Editing a nanobody against a bacterial DUF5615 domain-containing protein

The target was a bacterial DUF5615 domain-containing protein: MKFLVDAQLPRRLSLWLMKQGYDAKHTLELPLGNRTPDADLIAIADRDDRVLVTKDDDFVQSFFVSGRPRRLLLVATGNITNEDLFSIWQKHMGLVHNAFLAAQFVEFSKAEILIHQ

The starting binder was this nanobody, with both chains numbered sequentially: EVQLVESGGGLVKPGGSLRLSCAASGFTLSSYIMAWFRQAPGKEREFVSAIIRSGGTYYADSVKGRFTISRDNAKNSLYLQMNSLRAEDTAVYYCAAARYLAGRGRSGGSYDYWGQGTLVTVSS

This is the structural model for those sequences.
């Protein structure tokens, strides 16, 4: 399973995913870095068969209206610390992995993760 | 045992308004991605609007600014407020639900549960 992590999420998330054995890239690793247009992020994610990981509603709008990116993970936790974000990911990474075996759009939130455990 | 039942369709003049309702039973509506689709005579079913579990709302370009999706968790119901209606809005409107999407959100095949539809006719 491969990930592309949007610039609004910490680079440490992509590094953490790699430590878990996933192929993960962050937008800062791309030639234009934080200036990479949204359309280019979508194209890279779909070309490389990556789940696009984002907090940005504009990608969700594109997913529903344009059908792209093909696979999208919305981080819907609100504004939380990086430590809280990593704690949630560490606790629930198995659920994220299993969801994308069958799904193309997944929401990642505190309440939904707790309910689904 | 899961059911979605649409209501509120009818005949309306161009420029008018209608509010569609979708009553859900057998599941908690707020735990699902909910969507409205429509199918005009002789056309394929098309995406209208969605509300995701976290509450974000998304609209097809043809309805954006005129239609509003909402939900009432206490009534376990989904709504579509349709304003500034046009003749091209004439269709059977469907409520759909998915726990998570197995396909593209604009594709009807991505949704697990469907209502039977309610007819909206926009005519002078």
């Amino acid at each position: 399973m491969k990930f592309l992590v949007d610039a609004q999420l910490p680079r440490r998330l992509s590094l953490w995913l790699m430590k878990q054995g996933y192929d993960a890239k962050h937008t800062l690793e791309l030639p234009l870095g934080n200036r990479t247009p949204d359309a280019d992020l979508i194209a890279i994610a779909d070309r490389d068969d990556r789940v696009l990981v984002t907090k940005d509603d504009d990608f969700v709008q594109s997913f529903f209206v344009s059908g792209r990116p093909r696979r999208l993970l919305l981080v819907a936790t609100g504004n939380i610390t990086n430590e809280d974000l990593f704690s949630i990911w560490q606790k629930h990474m198995g659920l994220v992995h299993n969801a994308f075996l069958a799904a193309q759009f997944v929401e990642f939130s505190k309440a939904e993760i707790l309910i689904h455990q | 045992e899961v059911q979605l039942v649409e209501s509120g369709g009818g005949l309306v003049k161009p420029g008018g308004s209608l509010r569609l309702s979708c009553a859900a039973s057998g599941f908690t509506l707020s735990s699902y991605i909910m969507a409205w689709f429509r199918q005009a005579p002789g056309k394929e079913r098309e995406f209208v609007s969605a509300i995701i579990r976290s509450g974000g709302t998304y609209y097809a370009d043809s309805v954006k600014g005129r239609f509003t999706i909402s939900r009432d968790n206490a009534k376990n119901s989904l709504y579509l407020q349709m304003n500034s209606l046009r003749a091209e809005d004439t269709a059977v409107y469907y409520c759909a639900a998915a726990r998570y999407l197995a396909g593209r959100g604009r594709s009807g095949g991505s949704y697990d549960y469907w209502g039977q539809g309610t007819l909206v006719t926009v005519s002078s």

All structures and binding outcomes described here were predicted by computer, and none was measured in a laboratory.

The I52F+S54H+R106M mutant was predicted to bind far worse than the starting design. Binder I52, in CDR2, had rested against target F64, F105 and E107, while binder S54 hydrogen-bonded to target E107 and binder R106, in CDR3, to the backbone of target V65. The mutant could not be placed reliably. Two new rings may have crowded CDR2, but no single edit could be blamed.

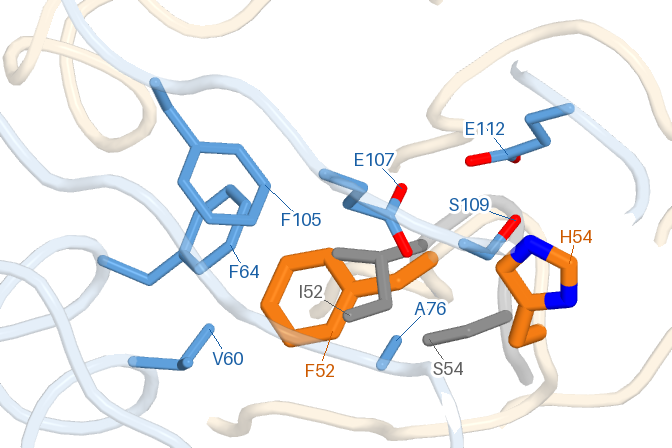
I52F+S54H laid onto the earlier pose near target F64, F105 and E107, with old side chains gray, new ones orange and target residues blue. Each close-up shows one of several predicted models, with close polar atoms joined by dashes; only those that persist from model to model count as bonds in the text.

With S54R+A102L+G105V, binding was expected to be far poorer. Binder R54 kept a backbone hydrogen bond to target E107 and added a salt bridge to target E112, but the serine's side-chain bond was gone. In CDR3, L102 met target A102 and A103, and V105 met target F63 and F64. These added contacts did not explain so large a loss, though the missing hydroxyl may have contributed.

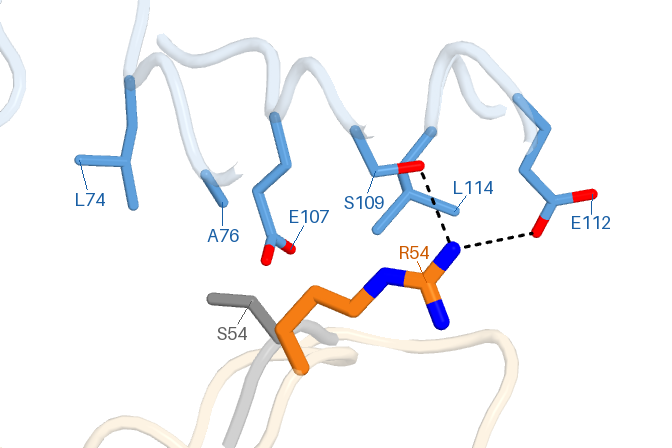
S54R near target E107, E112 and L114.

With Y59T+L101Y+G105M in place, the modelled nanobody bound far worse. Binder L101 had nestled among target F63, F64 and F105, its backbone paired with that of target Q104, and the backbone of binder Y59 had bonded to target Q61. No dependable pose emerged, so crowding by the larger CDR3 side chains remained only a possibility.

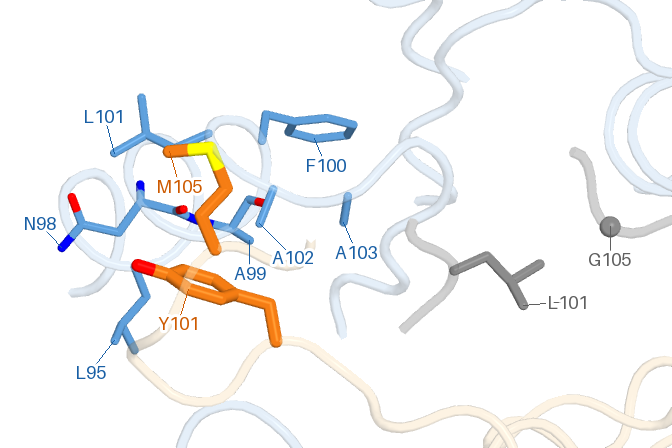
L101Y+G105M laid onto the earlier pose, with target A99, F100, A102 and A103.

The predicted outcome of R53F+R99N+Y111E was a loss. Binder F53 still lay against target E107 but could not make the arginine's salt bridges to target E107 and E112. Binder N99 gave up a hydrogen bond to target H116, and binder E111 lost a faint contact with target F64. Removing positive charge beside two glutamates was one plausible cost.

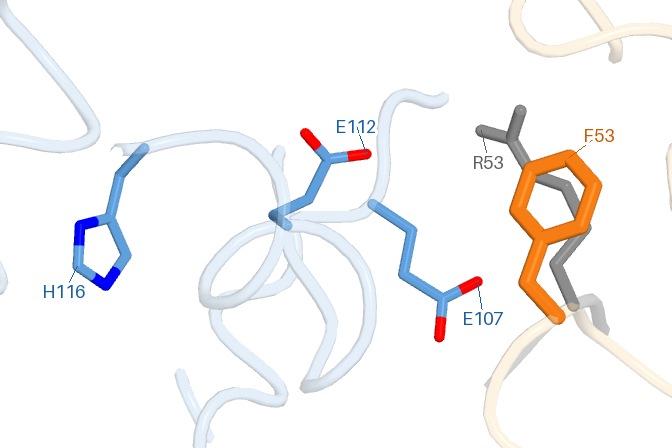
R53F near target E107, E112 and H116.

In the computed complex, the R104S mutant bound more favorably than the starting design. This CDR3 arginine had leaned on target G67 and made a backbone hydrogen bond to target Q104, whereas serine only grazed target F63 and G67. The contacts did not explain the gain, although a long, flexible, charged side chain can be costly to confine. R104S was carried forward as the best design so far.

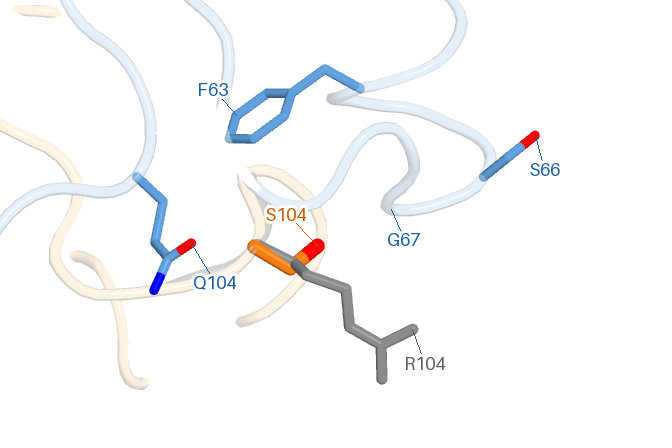
R104S near target F63, S66, G67 and Q104.

The G103F mutant was predicted to bind worse than the best design so far. Both glycine and phenylalanine at this CDR3 position merely brushed target F63 and Q104, so the ring found no new packing. Glycine allows backbone angles that other residues resist, and the loop may have benefited from that freedom.

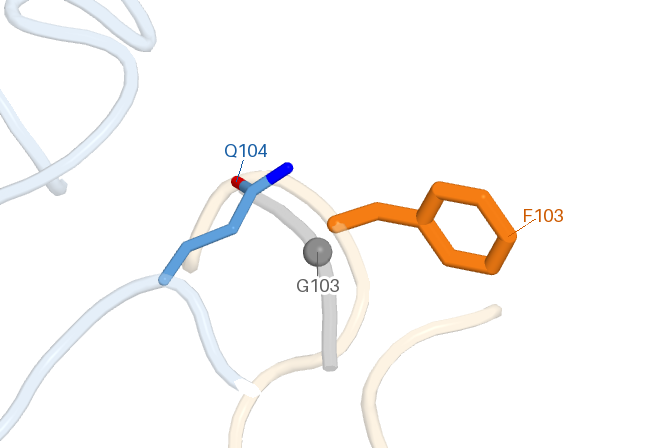
G103F near target Q104.

With I52R+Y59L+Y100R, much poorer binding was expected. The mutant had no trustworthy pose in which to follow the former contacts of binder Y59 with target Q61, or binder Y100 with target A103. Binder I52 had packed against target F64 and F105, and burying a charge beside those rings may have been costly, even with target E107 nearby.

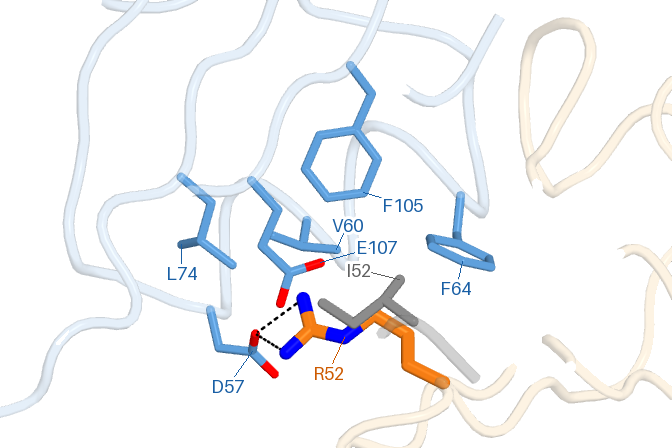
I52R near target F64, F105 and E107.

Carrying R53N+S54K+G103S, the nanobody was modelled as a far weaker binder, and its position on the target was uncertain. Binder G103 had made little contact, but the CDR2 edits removed both the arginine that paired with target E107 and E112 and the hydroxyl that bonded to target E107. A lysine one position along apparently did not compensate.

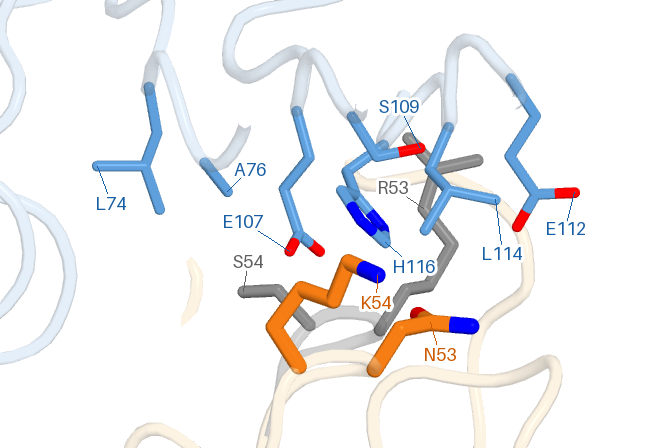
R53N+S54K near target E107, E112 and L114.

The computed result of Y58E was a large loss, with no convincing placement of the binder. In CDR2, Y58 had hydrogen-bonded to target D57 and spread its ring across target V60, Q61 and F64. Glutamate probably sacrificed that packing while bringing a negative charge toward the aspartate. As a lone edit, it tied the loss directly to this position.

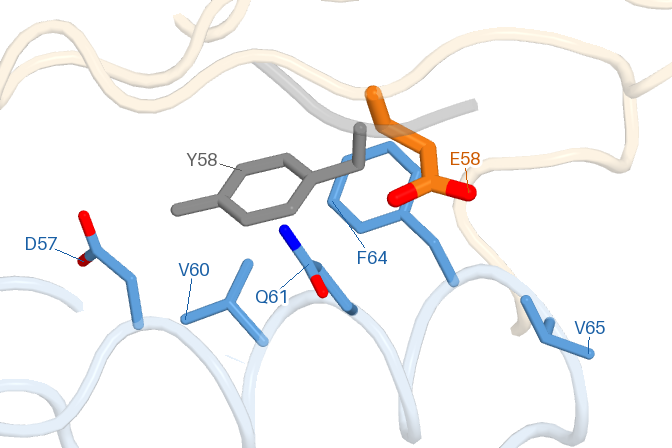
Y58E near target D57, V60, Q61 and F64.

In the modelled complex, S31Y+L101D+G103S bound far less favorably than the best design so far. Binder position 31, in CDR1, made no lasting contact either way, and position 103 stayed peripheral. Binder D101 lost the leucine's contacts with the three target phenylalanines and its backbone bond to target Q104. The pose shifted, and binder R106 let go of target V65. A carboxylate was probably ill suited to so nonpolar a patch.

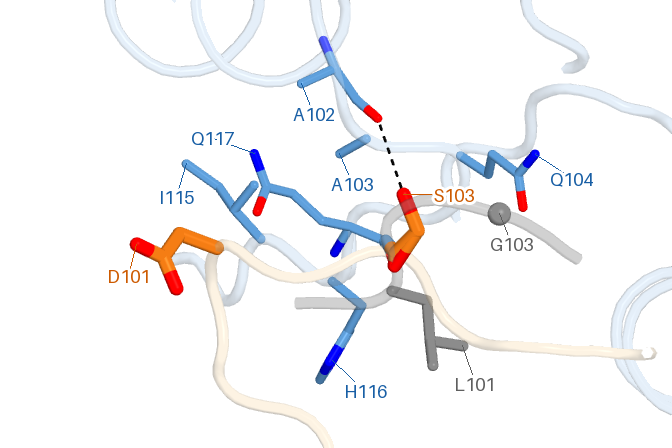
L101D+G103S, with the old binder laid onto the new pose, near target Q104 and I115.

The R53S+S54G+L101V mutant was predicted to bind worse. Both CDR2 positions kept their backbone bonds to target E107 but lost their side-chain interactions. Binder V101 still packed against target F63 and F105 and added a backbone bond to the latter, yet no longer reached target F64. The shorter side chains seemed to give up more than they gained.

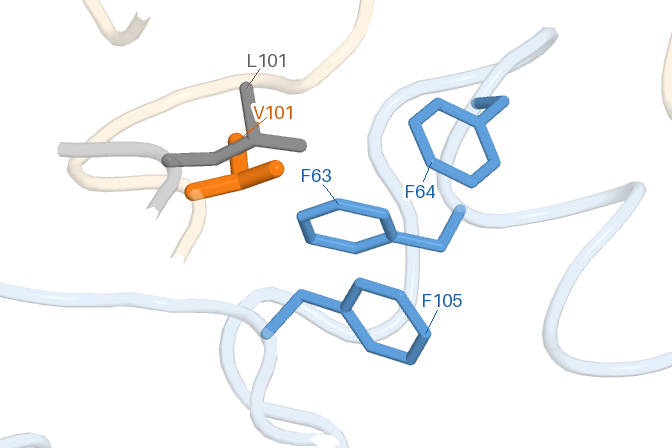
L101V near target F63, F64 and F105.

With S31T+S54Y+Y111I, binding was expected to be much poorer. Neither binder T31 nor I111 held a consistent contact. Binder Y54 reached target A76 and kept its backbone bond to target E107, but lost the side-chain bond to that glutamate and a backbone bond to target E112. This suggested that serine placed a hydroxyl where the longer tyrosine could not.

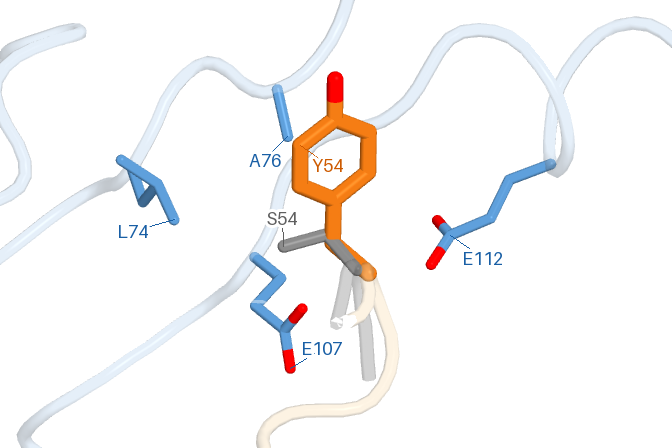
S54Y near target A76, E107 and E112.

With R53T+A102G+R106V in place, predicted binding was far worse. Binder T53 hydrogen-bonded to target E107 and touched target L114, but the salt bridges were gone. Binder G102 made only light contacts, as alanine had. Binder V106 stayed against target V65 while losing the bond to its backbone and the packing on target S66 and G67. Losing either arginine could have mattered.

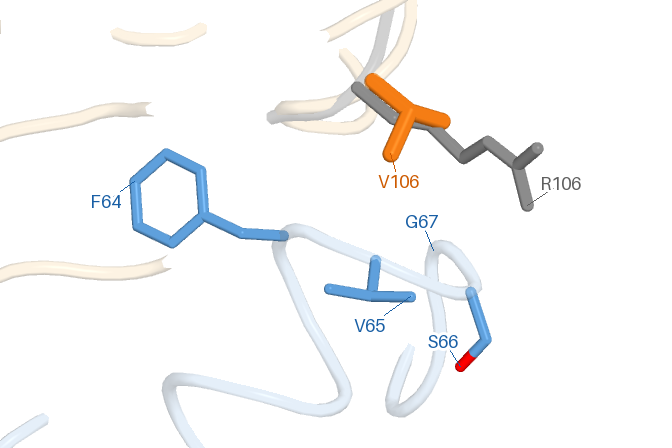
R106V near target V65, S66 and G67.

The predicted effect of R53P on target engagement was a loss. Proline has neither a positive charge nor a backbone NH, and both the salt bridges and the backbone bond to target E107 disappeared, which probably accounted for the decline. Binder L101 also slipped off target F105.

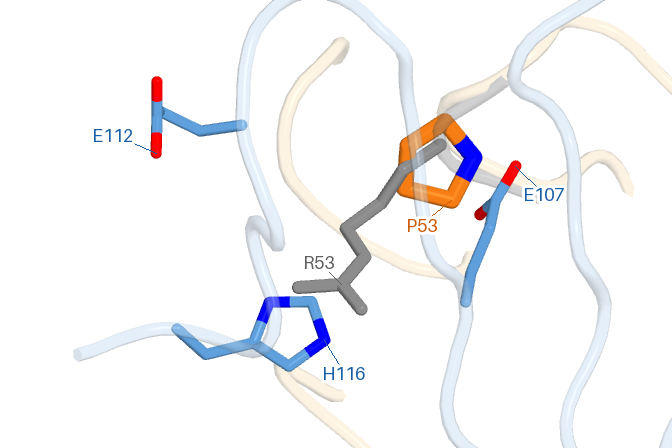
R53P near target E107, E112 and H116.

In the computed complex, R53K+R99Y+Y100R bound more favorably than the best design so far. Binder K53 retained the positive charge and the backbone bond to target E107, though without salt bridges. Binder R99 had no stable contact in the R104S design, whereas Y99 lay against target Q117 and hydrogen-bonded to its backbone. Binder position 100 moved from target A103 to target A102, and the binder's own A102 gained a backbone bond to target Q104. A better seated CDR3 was a plausible explanation. All three edits were carried forward alongside R104S.

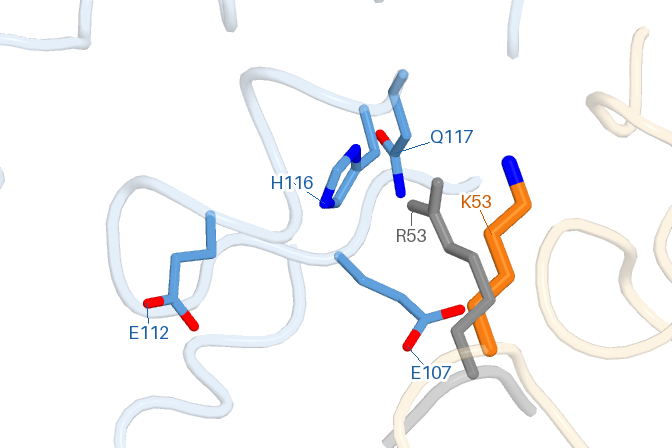
R53K near target E107, E112, H116 and Q117.

The K53R+Y99R+R106N mutant was predicted to bind about as well as the best design so far and was not kept. Binder R53 regained a salt bridge to target E107, while binder R99 lost target Q117 and only skimmed target H116. Binder N106 preserved the packing and hydrogen bond at target V65. That two reversions were tolerated hinted at a role for the retained Y100R, although R106N or offsetting effects could have hidden a cost.

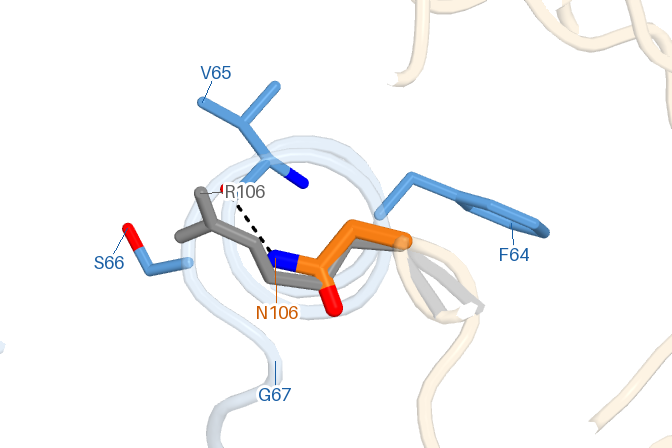
R106N near target V65, S66 and G67.

The best design overall carried R53K+R99Y+Y100R+R104S and was predicted to bind far better than the start, with moderate confidence in its interface.

Its sequence was: EVQLVESGGGLVKPGGSLRLSCAASGFTLSSYIMAWFRQAPGKEREFVSAIIKSGGTYYADSVKGRFTISRDNAKNSLYLQMNSLRAEDTAVYYCAAAYRLAGSGRSGGSYDYWGQGTLVTVSS

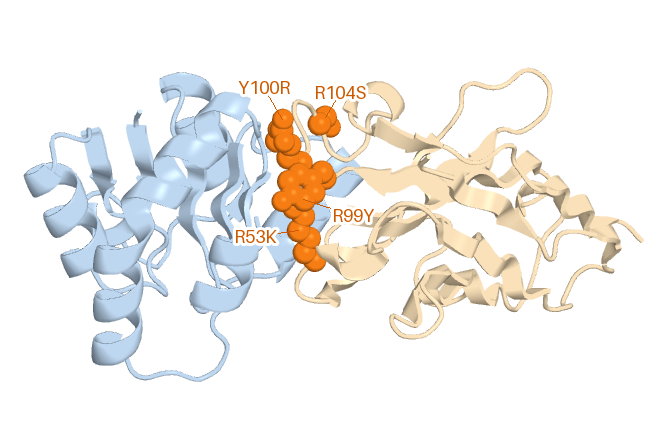
The final complex, with the target pale blue, the binder pale orange and side chains that differ from the start as orange spheres.

The predictions favored a binder that covered target F64 with nonpolar and aromatic side chains, supplied here by I33, F47, A50, I52, Y58 and L101. The clearest case was tyrosine at binder position 58, which combined packing with a hydrogen bond to target D57. Combined edits also pointed toward isoleucine at 52 and leucine at 101. Facing target E107 and E112, the binder fared best with lysine or arginine at 53, serine at 54, and their backbone bonds intact.

In CDR3, the predictions favored glycine over phenylalanine at 103 and serine over arginine at 104. The leading designs also had arginine at 100, tyrosine or arginine at 99, and a side chain at 106 able to hydrogen-bond to the backbone of target V65. They argued against glutamate at binder position 58 and proline at 53, and less directly against charge or extra bulk at 52 and 101 and large side chains at 54 and 105, even where these added contacts.